Biochemist: Our target is a putative pre-16S rRNA nuclease from Candidatus Shapirobacteria, with this sequence: MILGIDFGLKRIGLALADQDLVEPFKVVNNSSAGFKKLVEICRQYQISQIVVGLPEGRLVPAVKQFAQKLKRAAGLPVAFQDESLTTQDALAKMIMSGKKQQARRQTDTVAAALILENYLQRTNNV
The binder is a nanobody, and the starting design reads: QVQLVESGGGLVQAGGSLRLSCAASGATSTLRLLTWFRQAPGKEREFVAAVLRRGRYTTYLPSVKGRFTISRDNAKNTVYLQMSSLKPEDTAVYYCGGLGIDPYSGGKAELYWGQGTQVTVSS

Modelled complex:
């Protein structure tokens, strides 16, 4: 399986892909406990590759540091997929409804799924 | 660029069913998320349902969950909204929407909208 990651300073959104089938998965907190859970997910779901969304701007150093730490801890290859700010805004408009807090968590996992889908489209052409 | 065209709207009695279709054309491989929105007279446009291109993930407006089903046929570039147990408050113009990632715009996200199809549910 391939793991997709939408990194944030407070929350990390996760998605899974099995070949061509991409599914939003869950959110973990960006904390020591959340990181340990993320590494365990990699083992539990037999993840073979990690794809991390690479946003524009100030988060880039934090995302790269996170990706390096995860690569080391999980022992897995990590690839980046560029993620634009307009994608996050468009997604919020398309998936809304409910309360803002509920929408943010749902957006995080779908954002991770879109990161995976873009990566698969670019690398696999299926 | 992507064009979206809705069809299948009409007049139906409360408790009835309709199936809406949305045909996509143009750069359809850029589409990542397909949606349905609706707008009743005098109200704001309201999200109804969404589906991912490469998965089974769907999400629904709570008031339609269990009554409406969004689905997609990628080979036909078509998304569907199966509506059942229709109520008068479901009366609206239904719009197909799409989120695409345009590779020629440096990976910029684009929103696409159809012109809408009228659904009228009589009491």
């Amino acid at each position: 399986m391939i793991l997709g990651i939408d990194f944030g300073l407070k929350r990390i959104g996760l998605a899974l892909a099995d070949q061509d089938l991409v599914e939003p998965f869950k959110v973990v907190n960006n904390s020591s406990a959340g990181f340990k859970k993320l590494v365990e997910i990699c083992r539990q779901y037999q993840i073979s590759q990690i794809v991390v969304g690479l946003p524009e701007g100030r988060l880039v150093p934090a995302v790269k540091q996170f990706a390096q730490k995860l690569k080391r801890a999980a022992g897995l290859p990590v690839a980046f997929q560029d993620e634009s700010l307009t994608t996050q805004d468009a997604l919020a408009k398309m998936i809304m409804s409910g309360k803002k807090q509920q929408a943010r968590r749902q957006t995080d996992t779908v954002a991770a799924a879109l990161i995976l889908e873009n990566y698969l489209q670019r690398t696999n052409n299926v | 660029q992507v064009q979206l065209v809705e069809s299948g709207g009409g007049l139906v009695q409360a408790g009835g069913s309709l199936r809406l279709s949305c045909a996509a054309s143009g750069a359809t491989s850029t589409l990542r998320l397909l949606t349905w929105f609706r707008q009743a007279p005098g109200k704001e446009r309201e999200f109804v349902a969404a589906v991912l291109r490469r998965g089974r993930y769907t999400t629904y407006l709570p008031s339609v969950k269990g009554r409406f089903t969004i689905s997609r046929d990628n080979a036909k570039n078509t998304v569907y909204l199966q509506m059942s147990s229709l109520k008068p408050e479901d009366t609206a113009v239904y719009y197909c929407g799409g989120l695409g990632i345009d590779p020629y715009s440096g990976g910029k996200a684009e929103l696409y909208w159809g012109q809408g199809t009228q659904v009228t549910v009589s009491s």
Residues are numbered straight along each chain, not by an antibody scheme. Where does the nanobody sit?

Structural biologist: On a surface built from several target helices, with a strand edge beside them. At its center is the target's M94, flanked by A90, L91 and I95, and touched by the binder's L33, T35, L99 and L111. To one side, CDR2 runs along the target's E23 and P24 and reaches Q106 and V110, mainly through Y57. To the other, the binder's R32 and R54 meet a helix carrying L114, E117, N118 and Q121. Structures and outcomes alike are computed: a structure prediction model's view of the interface decides each label, and no assay is involved.

Biochemist: The first candidate carries T59Q. T59 is in CDR2 and hydrogen-bonds to the target's Q106. What does a longer amide do there?

Structural biologist: It is predicted to be tolerated, with no real change, so the template keeps T59. The model gives no reliable placement for Q59, so its contacts can't be read. Both side chains are polar, which may be why little changes.

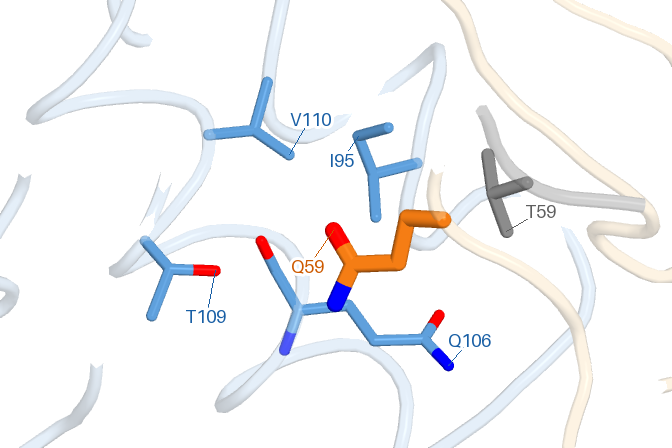
Close-up of T59Q, with the old side chain in gray, the new one in orange and the target's I95, Q106, T109 and V110 in blue. Dashes in these pictures mark polar contacts in a single prediction; the description keeps to bonds found in a majority of the models.

Biochemist: Next, T59Q is paired with S105G. S105 is in CDR3 and has no steady contact with the target.

Structural biologist: This pair is a better predicted binder, and both swaps enter the template. Q59 now hydrogen-bonds to the target's Q106 and also lies against it, while G105 still touches nothing steadily. T59Q alone made no real difference, so S105G seems to matter, alone or in combination. Glycine's extra flexibility may help the loop settle, but the contacts don't show that.

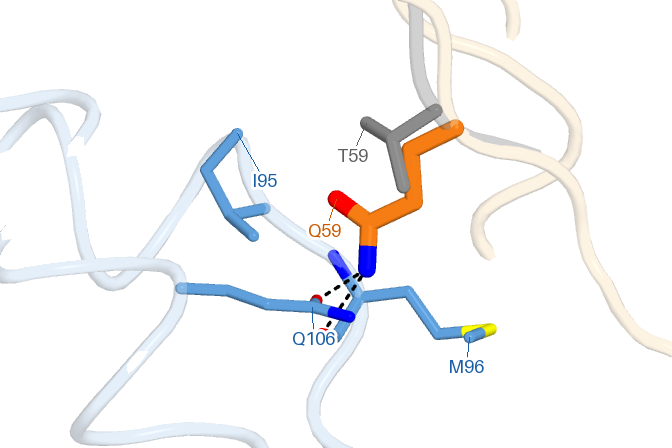
Close-up of T59Q, old side chain gray and new one orange, with the target's I95, M96 and Q106 in blue.

Biochemist: Now two CDR2 swaps together, R54I and Y57E. R54 lies along the target's E117, and Y57 rests on P24 and V110.

Structural biologist: Together they are predicted to destabilize the complex severely, so neither is kept. The model no longer places either residue with confidence. The likely reason is lost complementarity: isoleucine cannot pair with an acid, and a charged glutamate suits P24 and V110 poorly. The pair doesn't tell us which swap costs more.

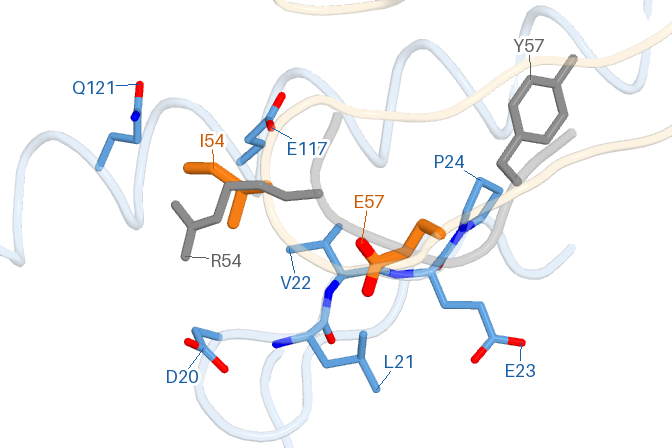
Close-up of R54I and Y57E, old side chains gray and new ones orange, with the target's D20, L21, V22, E23, P24, E117 and Q121 in blue.

Biochemist: S29H, in CDR1? S29 only grazes the target's Q121.

Structural biologist: The swap is predicted to be neutral, and the template stays as it was. H29 makes the same marginal contact with Q121, so the larger ring appears to find nothing new to hold.

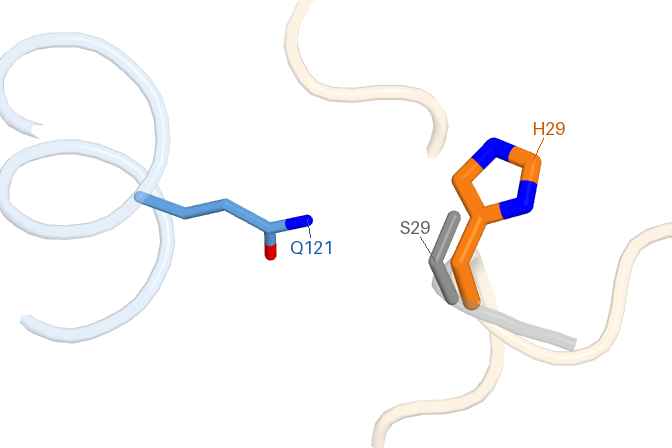
Close-up of S29H, old side chain gray and new one orange, with the target's Q121 in blue.

Biochemist: L111W, then. L111 is a CDR3 residue set against the target's A90, K93 and M94.

Structural biologist: It is predicted to be highly damaging, and L111 stays. The model finds no trustworthy position for W111. Tryptophan is much bulkier than leucine, so it is probably too large for this spot.

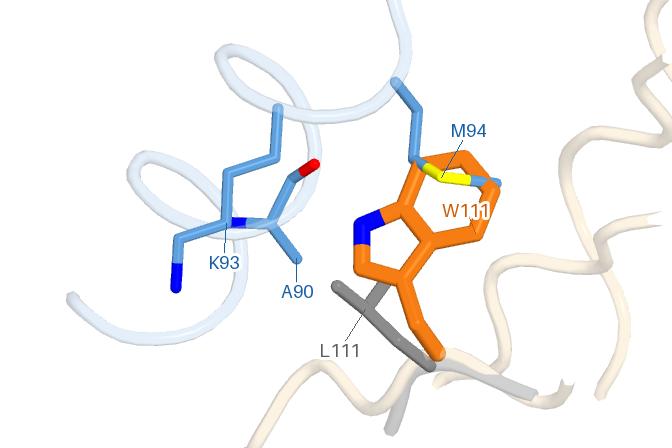
Close-up of L111W laid onto the earlier design's pose, old side chain gray and new one orange, with the target's A90, K93 and M94 in blue.

Biochemist: R53W is next. R53 is in CDR2, with no steady target contact.

Structural biologist: It is predicted to stabilize the complex by a large margin, and W53 joins the template. Yet W53 makes no steady contact either. The changes are elsewhere: the binder's L33 now reaches M94, T35 hydrogen-bonds to M94's backbone, and R56 pairs backbone to backbone with V22. An indirect effect on the binder's own shape is possible, but the contacts don't explain the gain.

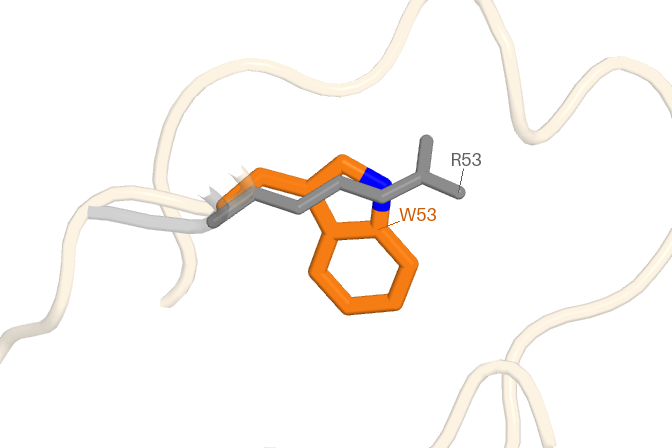
Close-up of R53W, old side chain gray and new one orange, with no target residue close enough to be drawn.

Biochemist: Another pair: T35G in CDR1 and L99I in CDR3. T35 holds M94 by packing and that backbone hydrogen bond, while L99 covers A90, L91 and M94.

Structural biologist: The pair is a far poorer predicted binder, so T35 and L99 remain. Neither new residue is placed with confidence. Glycine has no side chain to hold M94, which may be part of the loss, but the share due to L99I is unknown.

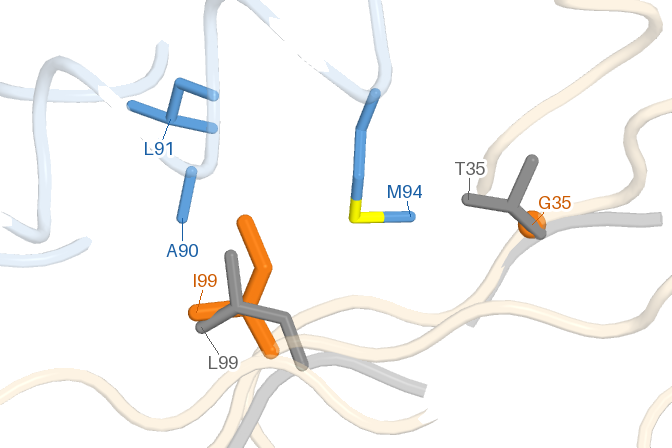
Close-up of L99I and T35G, old side chains gray and new ones orange, with the target's A90, L91 and M94 in blue.

Biochemist: What about Y57W with E110Y? Y57 touches P24 and V110 and hydrogen-bonds to Q106. E110, in CDR3, has no steady contact.

Structural biologist: Together they are predicted to be advantageous, and both are carried forward. W57 gives up the hydrogen bond to Q106 but adds I95 to P24 and V110, so a broader aromatic surface may suit this greasy patch. Y110 still has no steady contact, and its share can't be separated here.

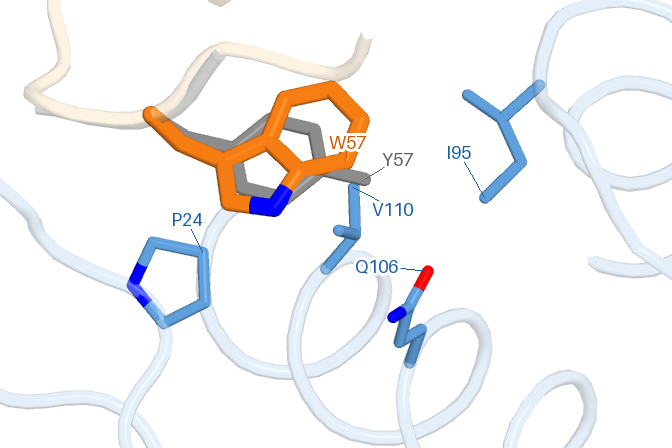
Close-up of Y57W, old side chain gray and new one orange, with the target's P24, I95, Q106 and V110 in blue.

Biochemist: Back to position 111, with L111I.

Structural biologist: No meaningful change is predicted, and the template keeps L111. I111 still covers A90, K93 and M94. The two side chains match in size and greasiness, which probably explains the tie.

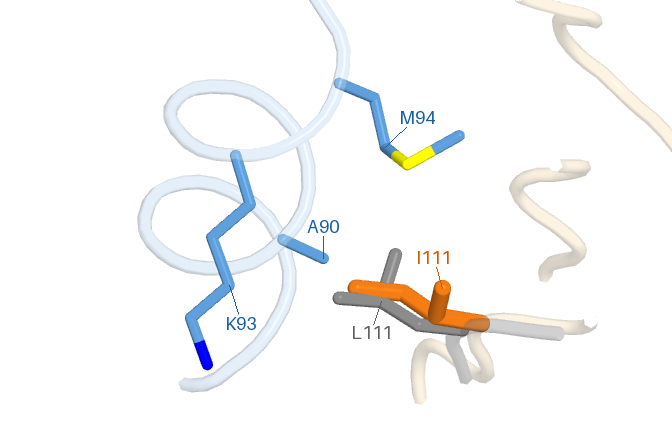
Close-up of L111I, old side chain gray and new one orange, with the target's A90, K93 and M94 in blue.

Biochemist: Now W57Y, which restores the tyrosine, together with L99I.

Structural biologist: This candidate is predicted to destabilize the complex strongly, and neither swap is kept. Y57 loses I95, while I99 keeps all of L99's contacts with A90, L91 and M94. Contacts from L33 to M94 and from Q59 and P62 to M96 also vanish. The smaller aromatic surface at 57 is a plausible factor, but the pair leaves the blame open.

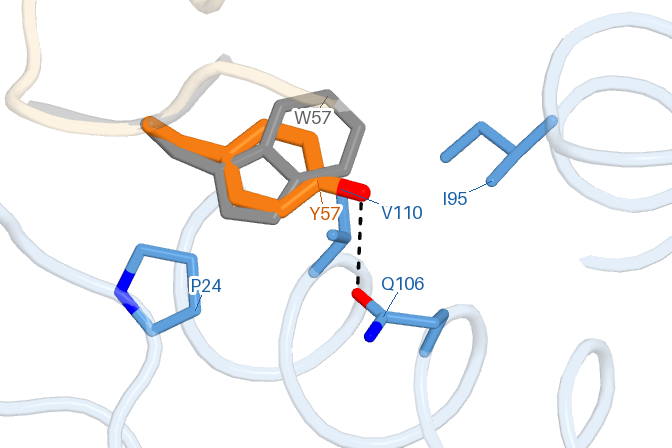
Close-up of W57Y, old side chain gray and new one orange, with the target's P24, I95, Q106 and V110 in blue.

Biochemist: I101G, in CDR3? I101 rests against the target's L114 and N118.

Structural biologist: It is a better predicted binder, and G101 enters the template, even though its own contacts disappear. R32 drops its hydrogen bond to Q121, but gains a salt bridge with E117 and a hydrogen bond to L114's backbone. W57 also regains a hydrogen bond to Q106. Removing the bulky side chain may give R32 room to reach its acidic partner.

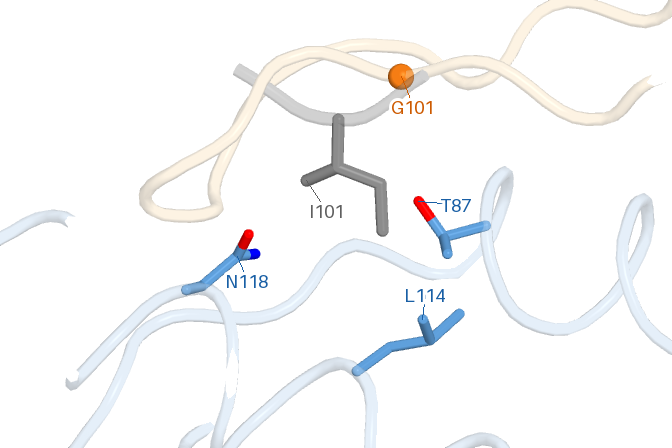
Close-up of I101G, old side chain gray and new one orange, with the target's T87, L114 and N118 in blue.

Biochemist: Two CDR3 swaps next, G106R and L111A. G106 is only marginally in touch with D82 and S84.

Structural biologist: The pair is predicted to be damaging, so G106 and L111 stay. R106 does form a salt bridge with the target's D82, but A111 keeps only a faint touch on M94. The small alanine probably leaves that patch poorly covered, and the new charge pair doesn't make up for the overall loss.

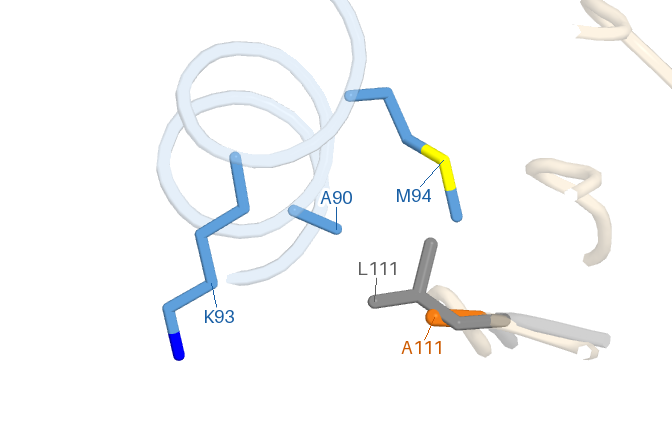
Close-up of L111A, old side chain gray and new one orange, with the target's A90, K93 and M94 in blue.

Biochemist: W57Y by itself, then. W57 now touches P24, I95 and V110 and hydrogen-bonds to Q106.

Structural biologist: Alone, it is predicted to weaken the complex greatly, and W57 stays. Y57 keeps only P24. This isolates the position: in this template, tryptophan's larger aromatic face appears to matter a great deal.

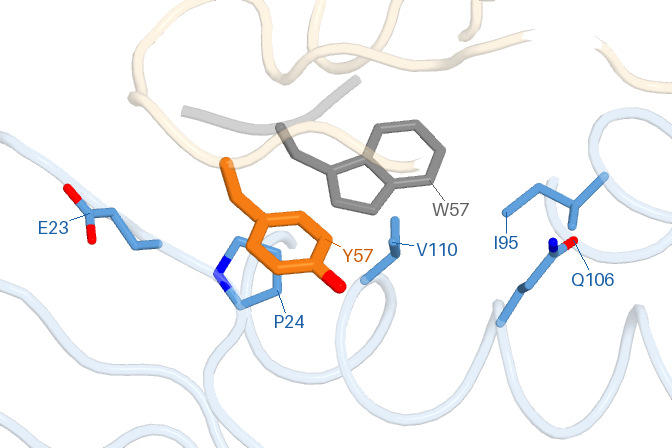
Close-up of W57Y, old side chain gray and new one orange, with the target's E23, P24, I95, Q106 and V110 in blue.

Biochemist: R32P, in CDR1? R32 has the salt bridge with E117 and hydrogen bonds to N118 and L114's backbone.

Structural biologist: A much poorer predicted binder, so R32 is retained. P32 still lies against L114 and E117, but the polar links are gone and the whole pose shifts. Proline has no charge to offer E117, which likely accounts for part of the loss.

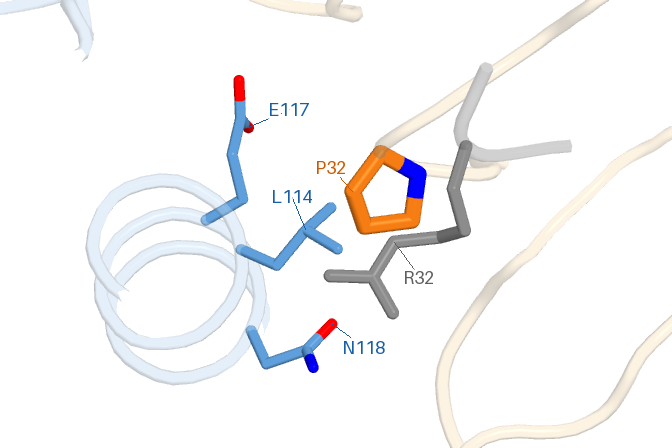
Close-up of R32P, old side chain gray and new one orange, with the target's L114, E117 and N118 in blue.

Biochemist: A109Q, in CDR3. A109 sits on T87, and its backbone hydrogen-bonds to T86.

Structural biologist: That swap is predicted to be severely damaging, and A109 stays. Q109 still touches T87, but the backbone link to T86 is lost and the pose moves, taking R32's bond to L114's backbone with it. A longer side chain is probably too big for this close approach.

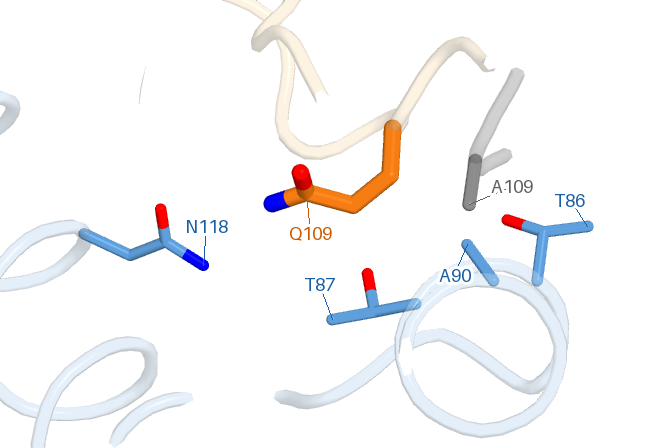
Close-up of A109Q, old side chain gray and new one orange, with the target's T86, T87, A90 and N118 in blue.

Biochemist: And G97K? G97 is at the start of CDR3, just brushing M94.

Structural biologist: It is predicted to destabilize the complex, and G97 remains. K97 gains contact with M94, but R32 swaps its salt bridge with E117 for one with E83 and loses N118, while W57 loses its bond to Q106. The added bulk and charge may disturb the neighboring contacts.

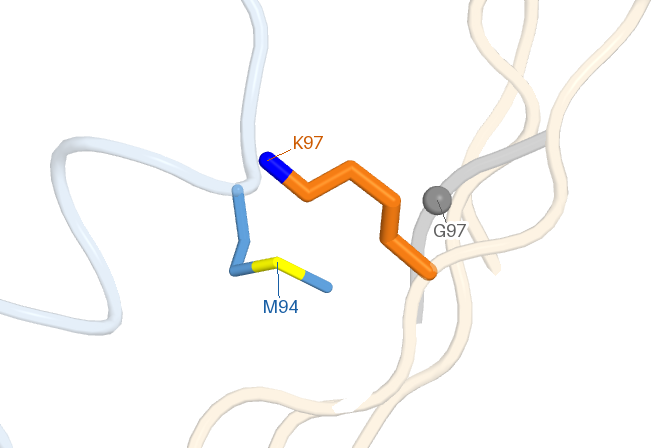
Close-up of G97K, old side chain gray and new one orange, with the target's M94 in blue.

Biochemist: So which design stands as the best?

Structural biologist: The one formed when I101G joined the template. It carries R53W, Y57W, T59Q, I101G, S105G and E110Y, and is predicted to bind far better than the start. Its sequence is: QVQLVESGGGLVQAGGSLRLSCAASGATSTLRLLTWFRQAPGKEREFVAAVLWRGRWTQYLPSVKGRFTISRDNAKNTVYLQMSSLKPEDTAVYYCGGLGGDPYGGGKAYLYWGQGTQVTVSS

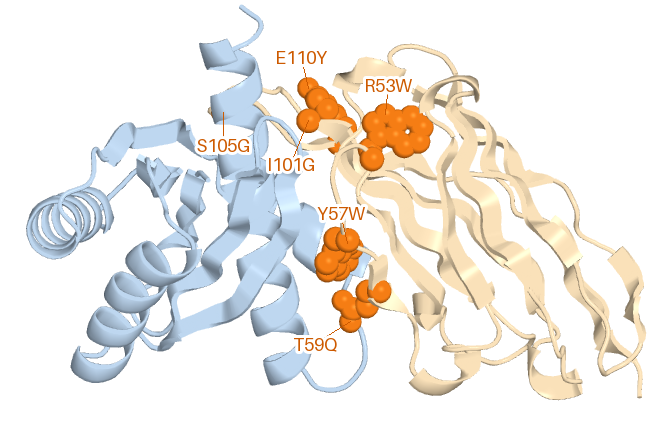
The whole final complex, target pale blue and binder pale orange, with the side chains that differ from the start shown as orange spheres.

Biochemist: What does this target want from a binder?

Structural biologist: The predictions favor a greasy center with polar anchors around it. Around M94, position 111 wants a mid-sized aliphatic: leucine and isoleucine do equally well, tryptophan is badly disfavored, and alanine fared poorly, though only alongside G106R. L99 and T35 also cover M94, but their swaps came only in pairs, so their individual needs remain open.

At 57, favor tryptophan against P24, I95 and V110. At 32, keep arginine for E117 and its neighbors. R54 also faces E117, and losing it together with Y57 was very costly. Keep position 109 small beside T86 and T87, and avoid lysine at 97.

Position 59 accepts threonine or glutamine near Q106, and position 29 is indifferent to the one swap tried. Glycine is favored at 101, and perhaps at 105. Tryptophan at 53 is strongly favored without a contact to explain it, a reminder that not every predicted gain comes from touching the target.